The target is a Halobacterial output domain-containing protein from Halogeometricum, possibly a single domain of it: MSNDTTTADSNAVPTNEPPRERLLHEIVSRVAEANDCGVFDLRPVSEVVDPEALEALLIASNTTMTVTFAYEGGLVRVSEAGVEFEFELD

The starting binder is a nanobody, numbered sequentially along its chain: EVQLVESGGGLVQAGESLRLSCAASGSISSLAQMGWYRQPPGKQREGVAAIIAGFVTYYAESVKGRFAISKANAKNTVYLQMNSLRPEDTAVYYCKVWQRGQEYWGQGTQVTVSS

Predicted complex (target, then binder):
């Protein structure tokens, strides 16, 4: 049963959301913001990275892991510390 | 090849609801990006709602809290529930599936909201 009584921010990442969903939401939101566009304008993130594999590396690791992949004109860096995006310099 | 057929559009009064359906034929990946776009009269097509990577939902600011996207994987169908409709929601609504580097679009369904 969905929780309809507190629907003030439907695009917010819920705290009880699986880590994969939270991670994907942060990636697409951060990249869209950097590109000054909407998430609707981005290529599907699943075409550049396997969401299950990404989650497995970051959650199952006993060491500090950083995953970097190209997406939408820049590099996405993901670690337990968060998601960063940086446009590629020439 | 994927073909998309929208249905559920029509003429309604402001404040009423409509539910759009988009039936897909062909092979659809569980990770396909599916969404609804609209083209208001005289304006560019704009994004309305999307399901990213099969499960992450995203909405345009103008529709948050009023519209809900969902899918029925067993039926290859994506839905858009539109509540509290306003005249500015008047547009042709298009279904889109984006998978394996290819975009597929429906023919569109007209939604007209009168005041």
């Amino acid at each position: 049963m969905s929780n309809d009584t507190t629907t003030a921010d439907s695009n917010a990442v819920p705290t009880n959301e699986p880590p994969r969903e939270r991670l994907l939401h942060e990636i697409v939101s951060r990249v869209a913001e950097a590109n000054d566009c909407g998430v609707f304008d981005l290529r599907p993130v699943s075409e550049v990275v396997d969401p299950e594999a990404l989650e497995a590396l970051l959650i199952a690791s006993n060491t500090t892991m950083t995953v970097t992949f190209a997406y939408e004109g820049g590099l996405v860096r993901v670690s337990e510390a968060g998601v960063e995006f940086e446009f590629e310099l020439d | 090849e994927v073909q998309l057929v929208e249905s559920g559009g029509g003429l309604v009064q402001a404040g009423e609801s409509l539910r759009l359906s988009c039936a897909a034929s062909g092979s659809i990946s569980s990770l396909a990006q599916m969404g609804w776009y609209r083209q208001p009269p005289g304006k560019q097509r704009e994004g309305v709602a999307a399901i990213i990577a099969g499960f992450v939902t995203y909405y345009a600011e103008s529709v948050k809290g009023r519209f809900a996207i969902s899918k029925a994987n067993a039926k290859n169908t994506v839905y858009l529930q539109m509540n509290s409709l306003r005249p500015e929601d008047t547009a042709v609504y298009y279904c889109k599936v984006w998978q394996r580097g290819q975009e597929y679009w429906g023919q569109g369904t007209q939604v007209t909201v009168s005041s």

The site spans the target's helical stretch from Arg20 to Val28 and a run of helices and loops from Val39 to Leu54, mixing hydrophobic and charged side chains. The nanobody initially meets it with all three binding loops (CDRs) and part of its framework. All structures and outcomes here come from computation, and no affinity has been measured.

## Variant 1

What does Ile52→Trp/Tyr58→Val do to the starting binder? Predicted affinity falls, and the complex cannot be modelled reliably. Both positions are in CDR2: Ile52 rests against target Val28 and Val39, and Tyr58 against Asn11, His25, Val39 and Phe40. Tryptophan may crowd this patch, or valine may leave it underfilled.

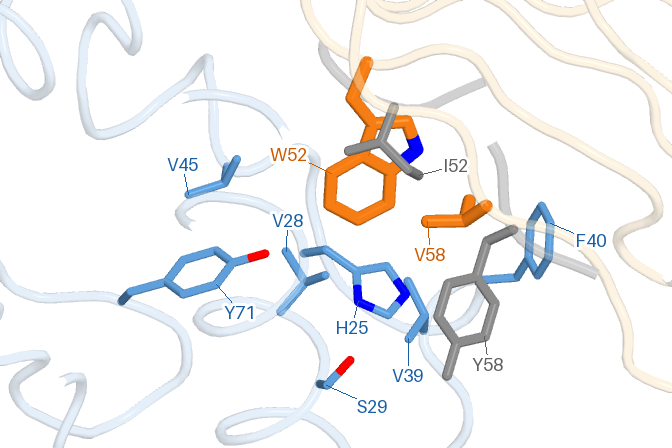
Tyr58→Val and Ile52→Trp near target Val28, Val39 and Phe40, with old side chains gray, new ones orange and target residues blue. These views use one predicted model apiece and draw its polar contacts as dashes; some don't hold up in repeat predictions, and the text doesn't count them.

## Variant 2

How does Tyr58→Arg/Trp98→Tyr fare? Predicted affinity decreases sharply, with no dependable binding geometry. Arginine brings a charge to a position beside target Val39 and Phe40, while tyrosine shrinks the CDR3 ring that covers target Leu42, Arg43 and Pro44. Either could be costly.

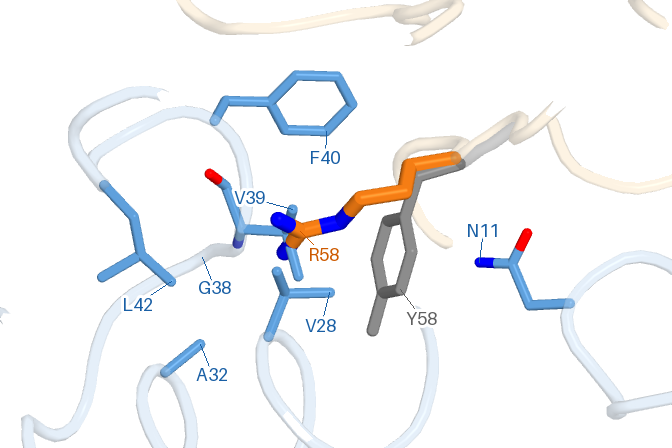
Tyr58→Arg, laid onto the earlier pose, near target Val39 and Phe40.

## Variant 3

What comes of Tyr58→Leu/Gly101→Leu? Predicted affinity is essentially unchanged, and the starting binder remains the running best. Leu58 keeps target Val39 and Phe40 but gives up Asn11 and His25. In CDR3, Leu101 retains the backbone hydrogen bond to target Glu47 and adds side-chain contact there. Gains and losses may cancel.

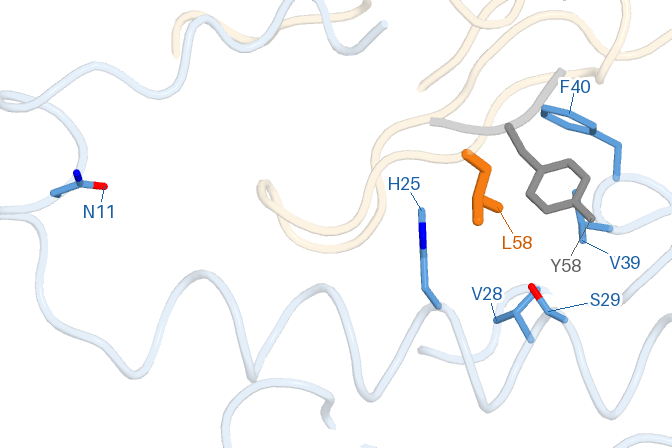
Tyr58→Leu near target His25, Val39 and Phe40.

## Variant 4

And Tyr58→Pro/Gly101→Phe? The pair is expected to reduce affinity, and the binder's placement becomes uncertain. Proline removes the ring lying against target Phe40 and constrains the backbone, while phenylalanine adds bulk where Gly101 bonds to target Glu47. Their effects cannot be separated.

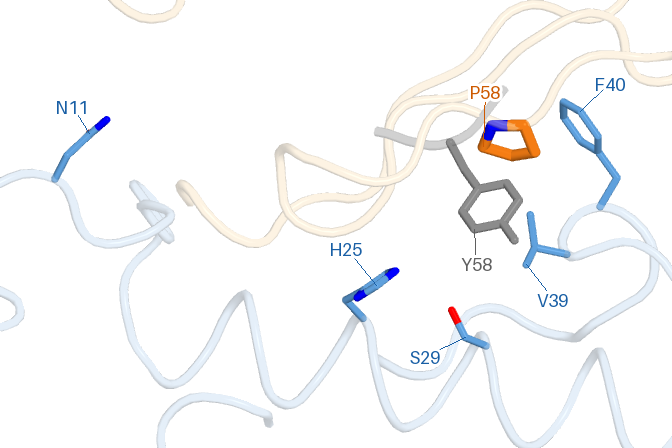
Tyr58→Pro near target His25, Val39 and Phe40.

## Variant 5

What happens with Ala50→Val/Ala53→His? Predicted affinity decreases, leaving no trustworthy model of the complex. Binder Ala50 sits against target Phe40, whereas Ala53 only grazes Leu24 and Ser46. A branched side chain may not fit beside Phe40, though the histidine could also contribute.

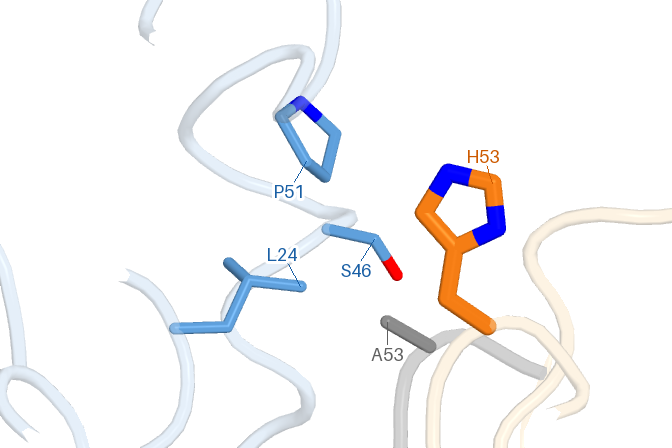
Ala53→His near target Leu24, Ser46 and Pro51.

## Variant 6

What is the effect of Val56→Gly/Tyr58→Leu? Predicted affinity rises, making this the running best. Val56 lay against target Glu21, Leu24 and His25; glycine only skims the first two, and Leu58 now meets Leu24 and Phe40. The binder's Gly54 backbone gains a hydrogen bond to target Arg20, and Phe55 bonds backbone to backbone with Glu21, although binder Arg100 loses its bond to Glu47. Glycine plausibly lets CDR2 settle closer to the helix.

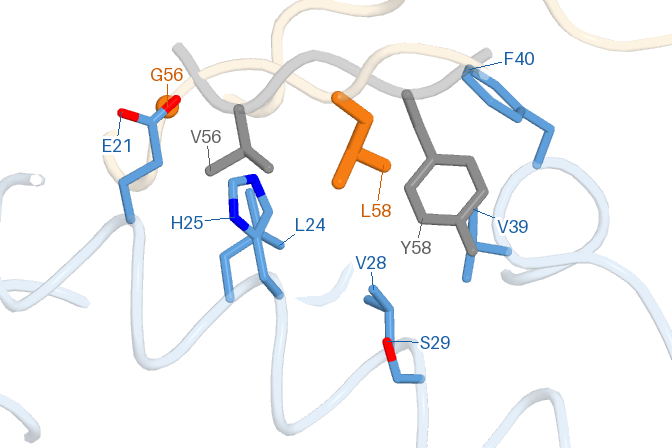
Tyr58→Leu and Val56→Gly near target Glu21, Leu24 and Phe40.

## Variant 7

What does Ile52→Val/Ala53→His do on this new background? Predicted affinity increases, and both mutations are carried forward. Valine touches target Leu24, as isoleucine now does, and histidine, like alanine, only brushes Ser46 and Pro51. These contacts do not explain the gain, but His53 is evidently acceptable in this setting.

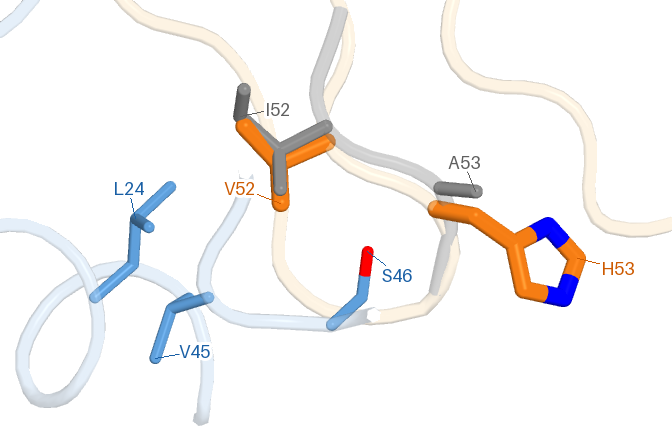
Ile52→Val and Ala53→His near target Leu24, Val45 and Ser46.

## Variant 8

What follows from the reversions Val52→Ile/Leu58→Tyr? Predicted affinity falls steeply. Both residues keep their partners, and Tyr58 even adds target Val39, but binder Phe55 loses touch with target Leu54. The larger side chains may keep Phe55 from seating fully.

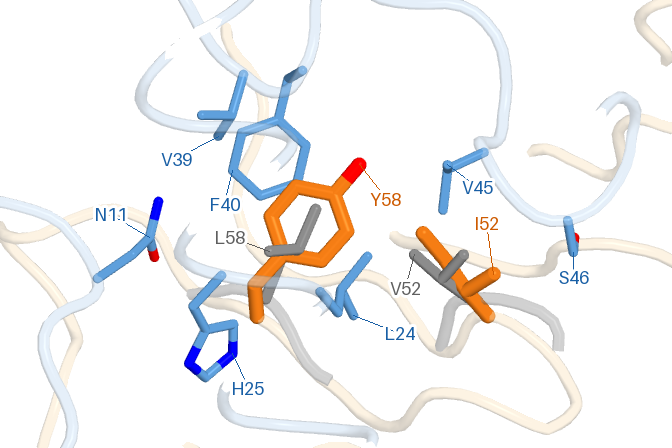
Leu58→Tyr and Val52→Ile near target Leu24, Val39 and Phe40, with the old binder laid onto the new pose.

## Variant 9

How does the binder respond to Phe55→Ser/Tyr59→Phe? Predicted affinity decreases greatly. In the running best, Phe55 nestles among target Arg20, Leu24, Val45, Ser46, Val49, Pro51 and Leu54, a largely hydrophobic pocket. Serine has only faint contact with Arg20 and Glu52. The binder shifts, bringing Phe59 against target Asp9 and Ser10 and breaking backbone bonds to Arg20 and Glu21. The emptied pocket is the likelier cause.

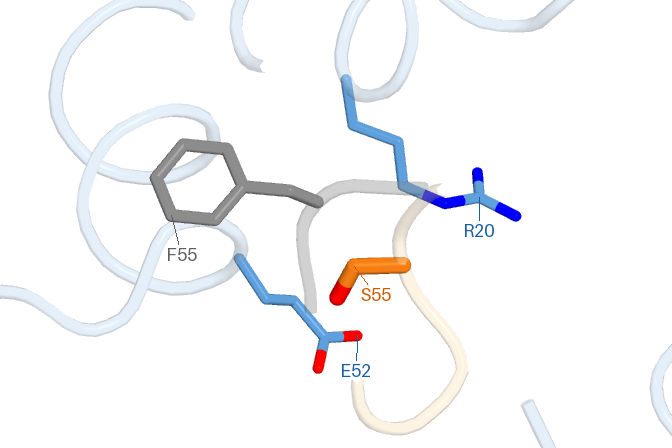
Phe55→Ser near target Arg20 and Glu52, with the old binder laid onto the new pose.

## Variant 10

What about His53→Tyr/Gly54→Ser? This combination is expected to reduce affinity. Tyr53 loses histidine's light contact with target Ser46 and Pro51, while Ser54 keeps the backbone bond to Arg20. Contacts explain little here; the loop may prefer glycine's flexibility at 54.

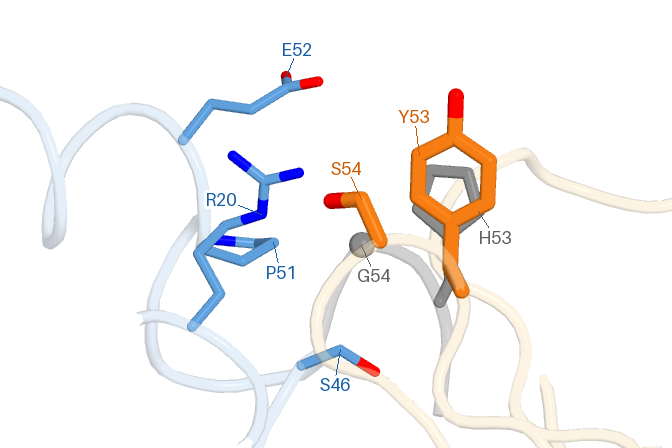
Gly54→Ser and His53→Tyr near target Arg20, Ser46 and Pro51.

## Variant 11

Where does Gly56→Leu/Leu58→Phe lead? Predicted affinity falls. Leu56 presses against target Glu21, Leu24 and His25, and Phe58 trades Leu24 and Phe40 for His25 and Val28. The backbone bonds from binder Gly54 and Phe55 disappear, consistent with added bulk holding the loop away from the helix.

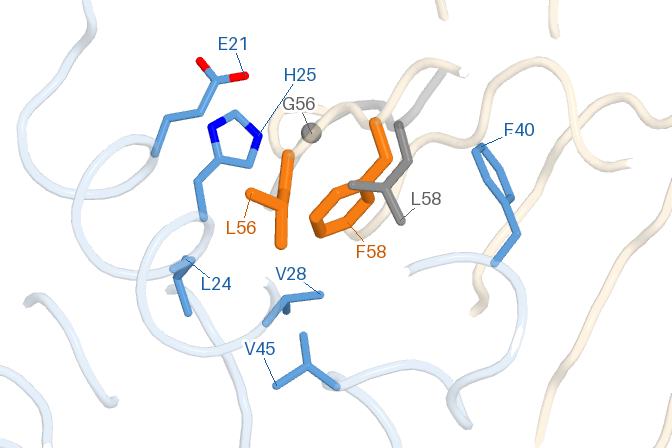
Leu58→Phe and Gly56→Leu near target Glu21, Leu24, His25 and Val28.

## Variant 12

What results from Gln33→Leu/Val52→Met? A large decrease in predicted affinity follows. In CDR1, Leu33 preserves glutamine's contact with target Pro44, but Met52 leaves Leu24 for Ser46. Binder Phe55 slides toward target His25 and Val28, losing Arg20, Ser46 and its bond to Glu21. The longer methionine may displace it.

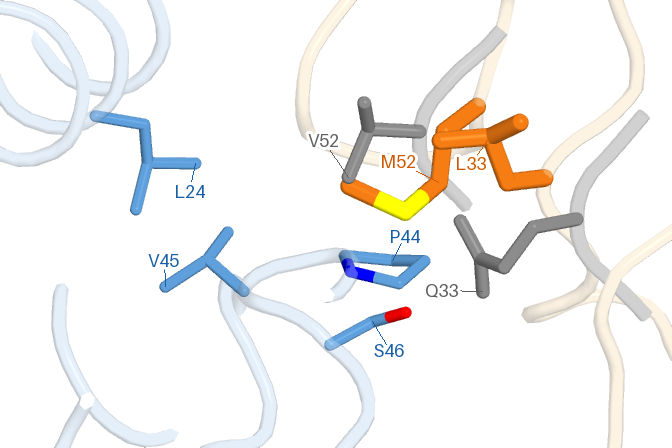
Val52→Met and Gln33→Leu near target Leu24, Pro44 and Ser46.

## Variant 13

How does Gln33→Ile/Phe55→Tyr compare? It is expected to reduce affinity substantially, and no convincing arrangement emerges. Tyrosine's hydroxyl may suit the hydrophobic pocket poorly, but replacing binder Gln33 with a branched residue beside target Pro44 could matter too.

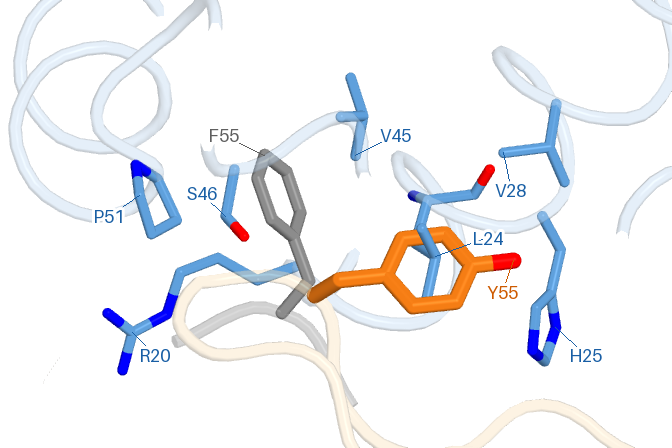
Phe55→Tyr, laid onto the earlier pose, near target Leu24, Val45 and Pro51.

## Variant 14

What do Leu31→Ala/Tyr59→Val bring? Predicted affinity rises, and this becomes the running best. Position 31 has no persistent target contact before or after, and position 59 stays at the fringe of target Phe40. However, binder Ala32 gains contact with target Pro44 and a backbone hydrogen bond to Ser46. A smaller neighbour may let CDR1 approach, though neither mutation is tested alone.

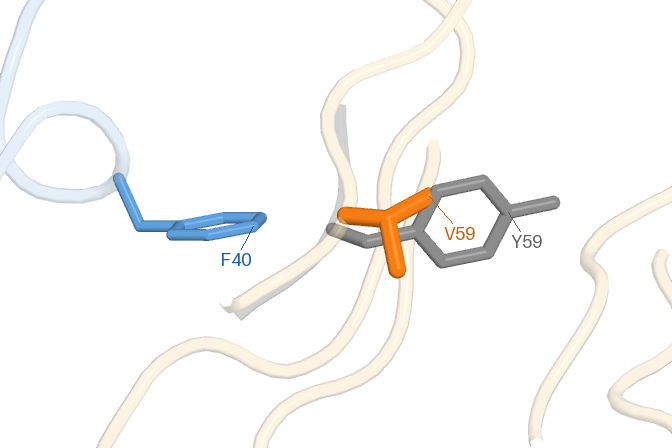
Tyr59→Val near target Phe40.

## Variant 15

What is the outcome of Val52→Pro/Phe55→Val? Predicted affinity falls a long way, and the docking is unreliable. Valine at 55 is hydrophobic but probably too short to fill the pocket, and proline may distort CDR2 where Val52 meets target Leu24.

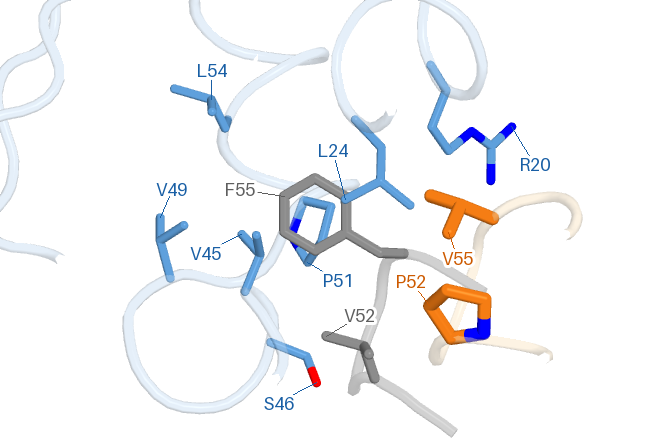
Phe55→Val and Val52→Pro near target Leu24, Val45, Pro51 and Leu54.

## Variant 16

What changes with Ala32→Thr/Leu58→Lys? Predicted affinity decreases markedly. Thr32 touches target Pro44, Ser46 and Glu47 but loses the backbone bond to Ser46. Lys58 leaves target Leu24, lies along Val28, Val39 and Phe40, and hydrogen-bonds to the Val39 backbone. That bond may not repay the cost of placing a charge among hydrophobic residues.

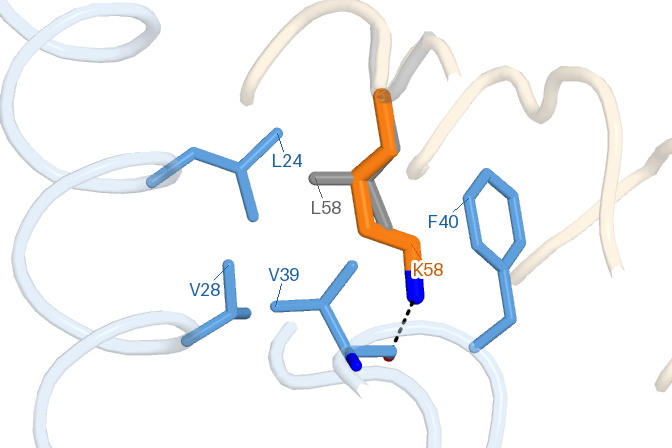
Leu58→Lys near target Leu24, Val39 and Phe40, with the old binder laid onto the new pose.

## Variant 17

How do Val52→Met/Phe55→Tyr behave together? They are expected to reduce affinity severely. Met52 moves from target Leu24 to Pro44, and Tyr55 shifts toward His25 and Val28, away from Val49, Pro51 and Leu54. Binder Thr57 loses its hydrogen bonds to target Glu21, and Ala32 its bond to Ser46. A similar slide accompanies Met52 in variant 12, so tyrosine need not be the sole cause.

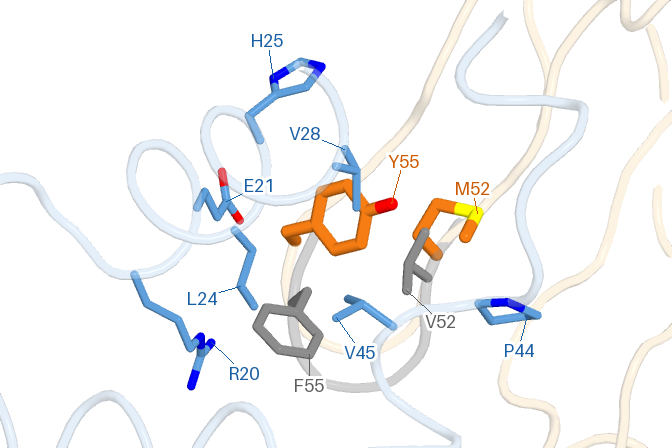
Phe55→Tyr and Val52→Met near target Leu24, His25, Val28 and Pro44.

## Variant 18

What does Gly54→Ala/Leu58→Gly do? Predicted affinity falls sharply, and the model cannot place the binder with confidence. Glycine at 58 removes the side chain covering target Leu24 and Phe40, while alanine at 54 may restrict the backbone that bonds to Arg20.

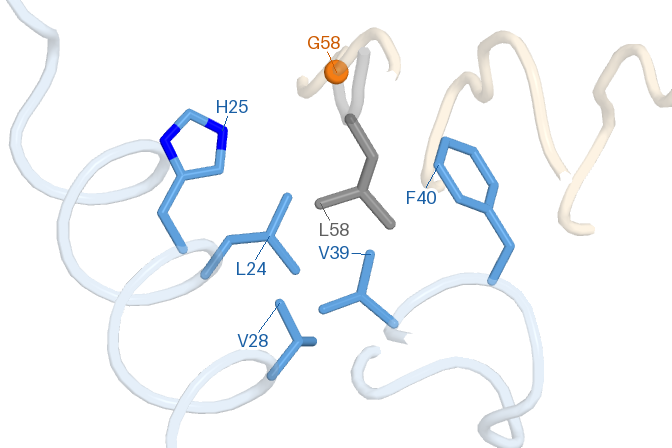
Leu58→Gly, laid onto the earlier pose, near target Leu24 and Phe40.

## The resulting design

Variant 14 is the best overall, with a confidently modelled interface and much higher predicted affinity than the start. It carries Leu31→Ala/Ile52→Val/Ala53→His/Val56→Gly/Tyr58→Leu/Tyr59→Val.

Its sequence is: EVQLVESGGGLVQAGESLRLSCAASGSISSAAQMGWYRQPPGKQREGVAAIVHGFGTLVAESVKGRFAISKANAKNTVYLQMNSLRPEDTAVYYCKVWQRGQEYWGQGTQVTVSS

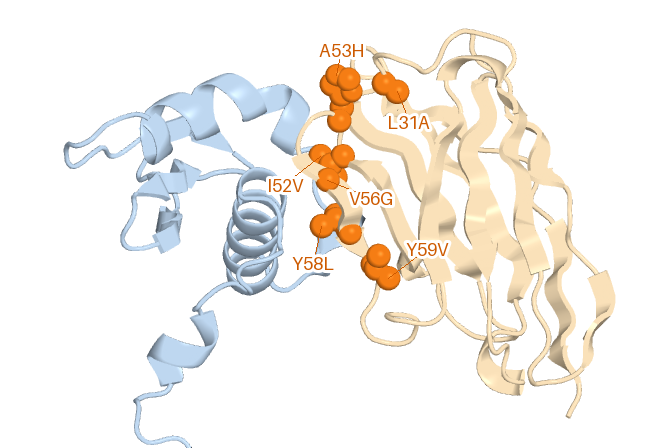
The final complex, target pale blue and binder pale orange, with side chains that differ from the start as orange spheres.

## What this target wants

The predictions favor a compact CDR2 that seats binder Phe55 in the pocket lined by target Leu24, Val45, Val49, Pro51 and Leu54. Around it they favor modest hydrophobic side chains: Val52 against target Leu24, Leu58 across Leu24 and Phe40, and Ala50 against Phe40. Glycines at binder positions 54 and 56 appear to help the loop hydrogen-bond to target Arg20, Glu21 and His25, through Gly54, Phe55 and Thr57.

Elsewhere, the favored binder keeps Tyr37 bonded to the target Phe40 backbone, Ala32 and Gln33 against Pro44, Trp98 over Arg43 and Pro44, and both Trp98 and Gly101 hydrogen-bonded to Glu47.

The predictions disfavor replacing Phe55, enlarging positions 52, 54 or 56, and putting charged, very small or, once CDR2 has settled, aromatic residues at 58. Because mutations come in pairs, these preferences are inferences, but they suggest that a closely seated loop matters more here than extra side-chain contact.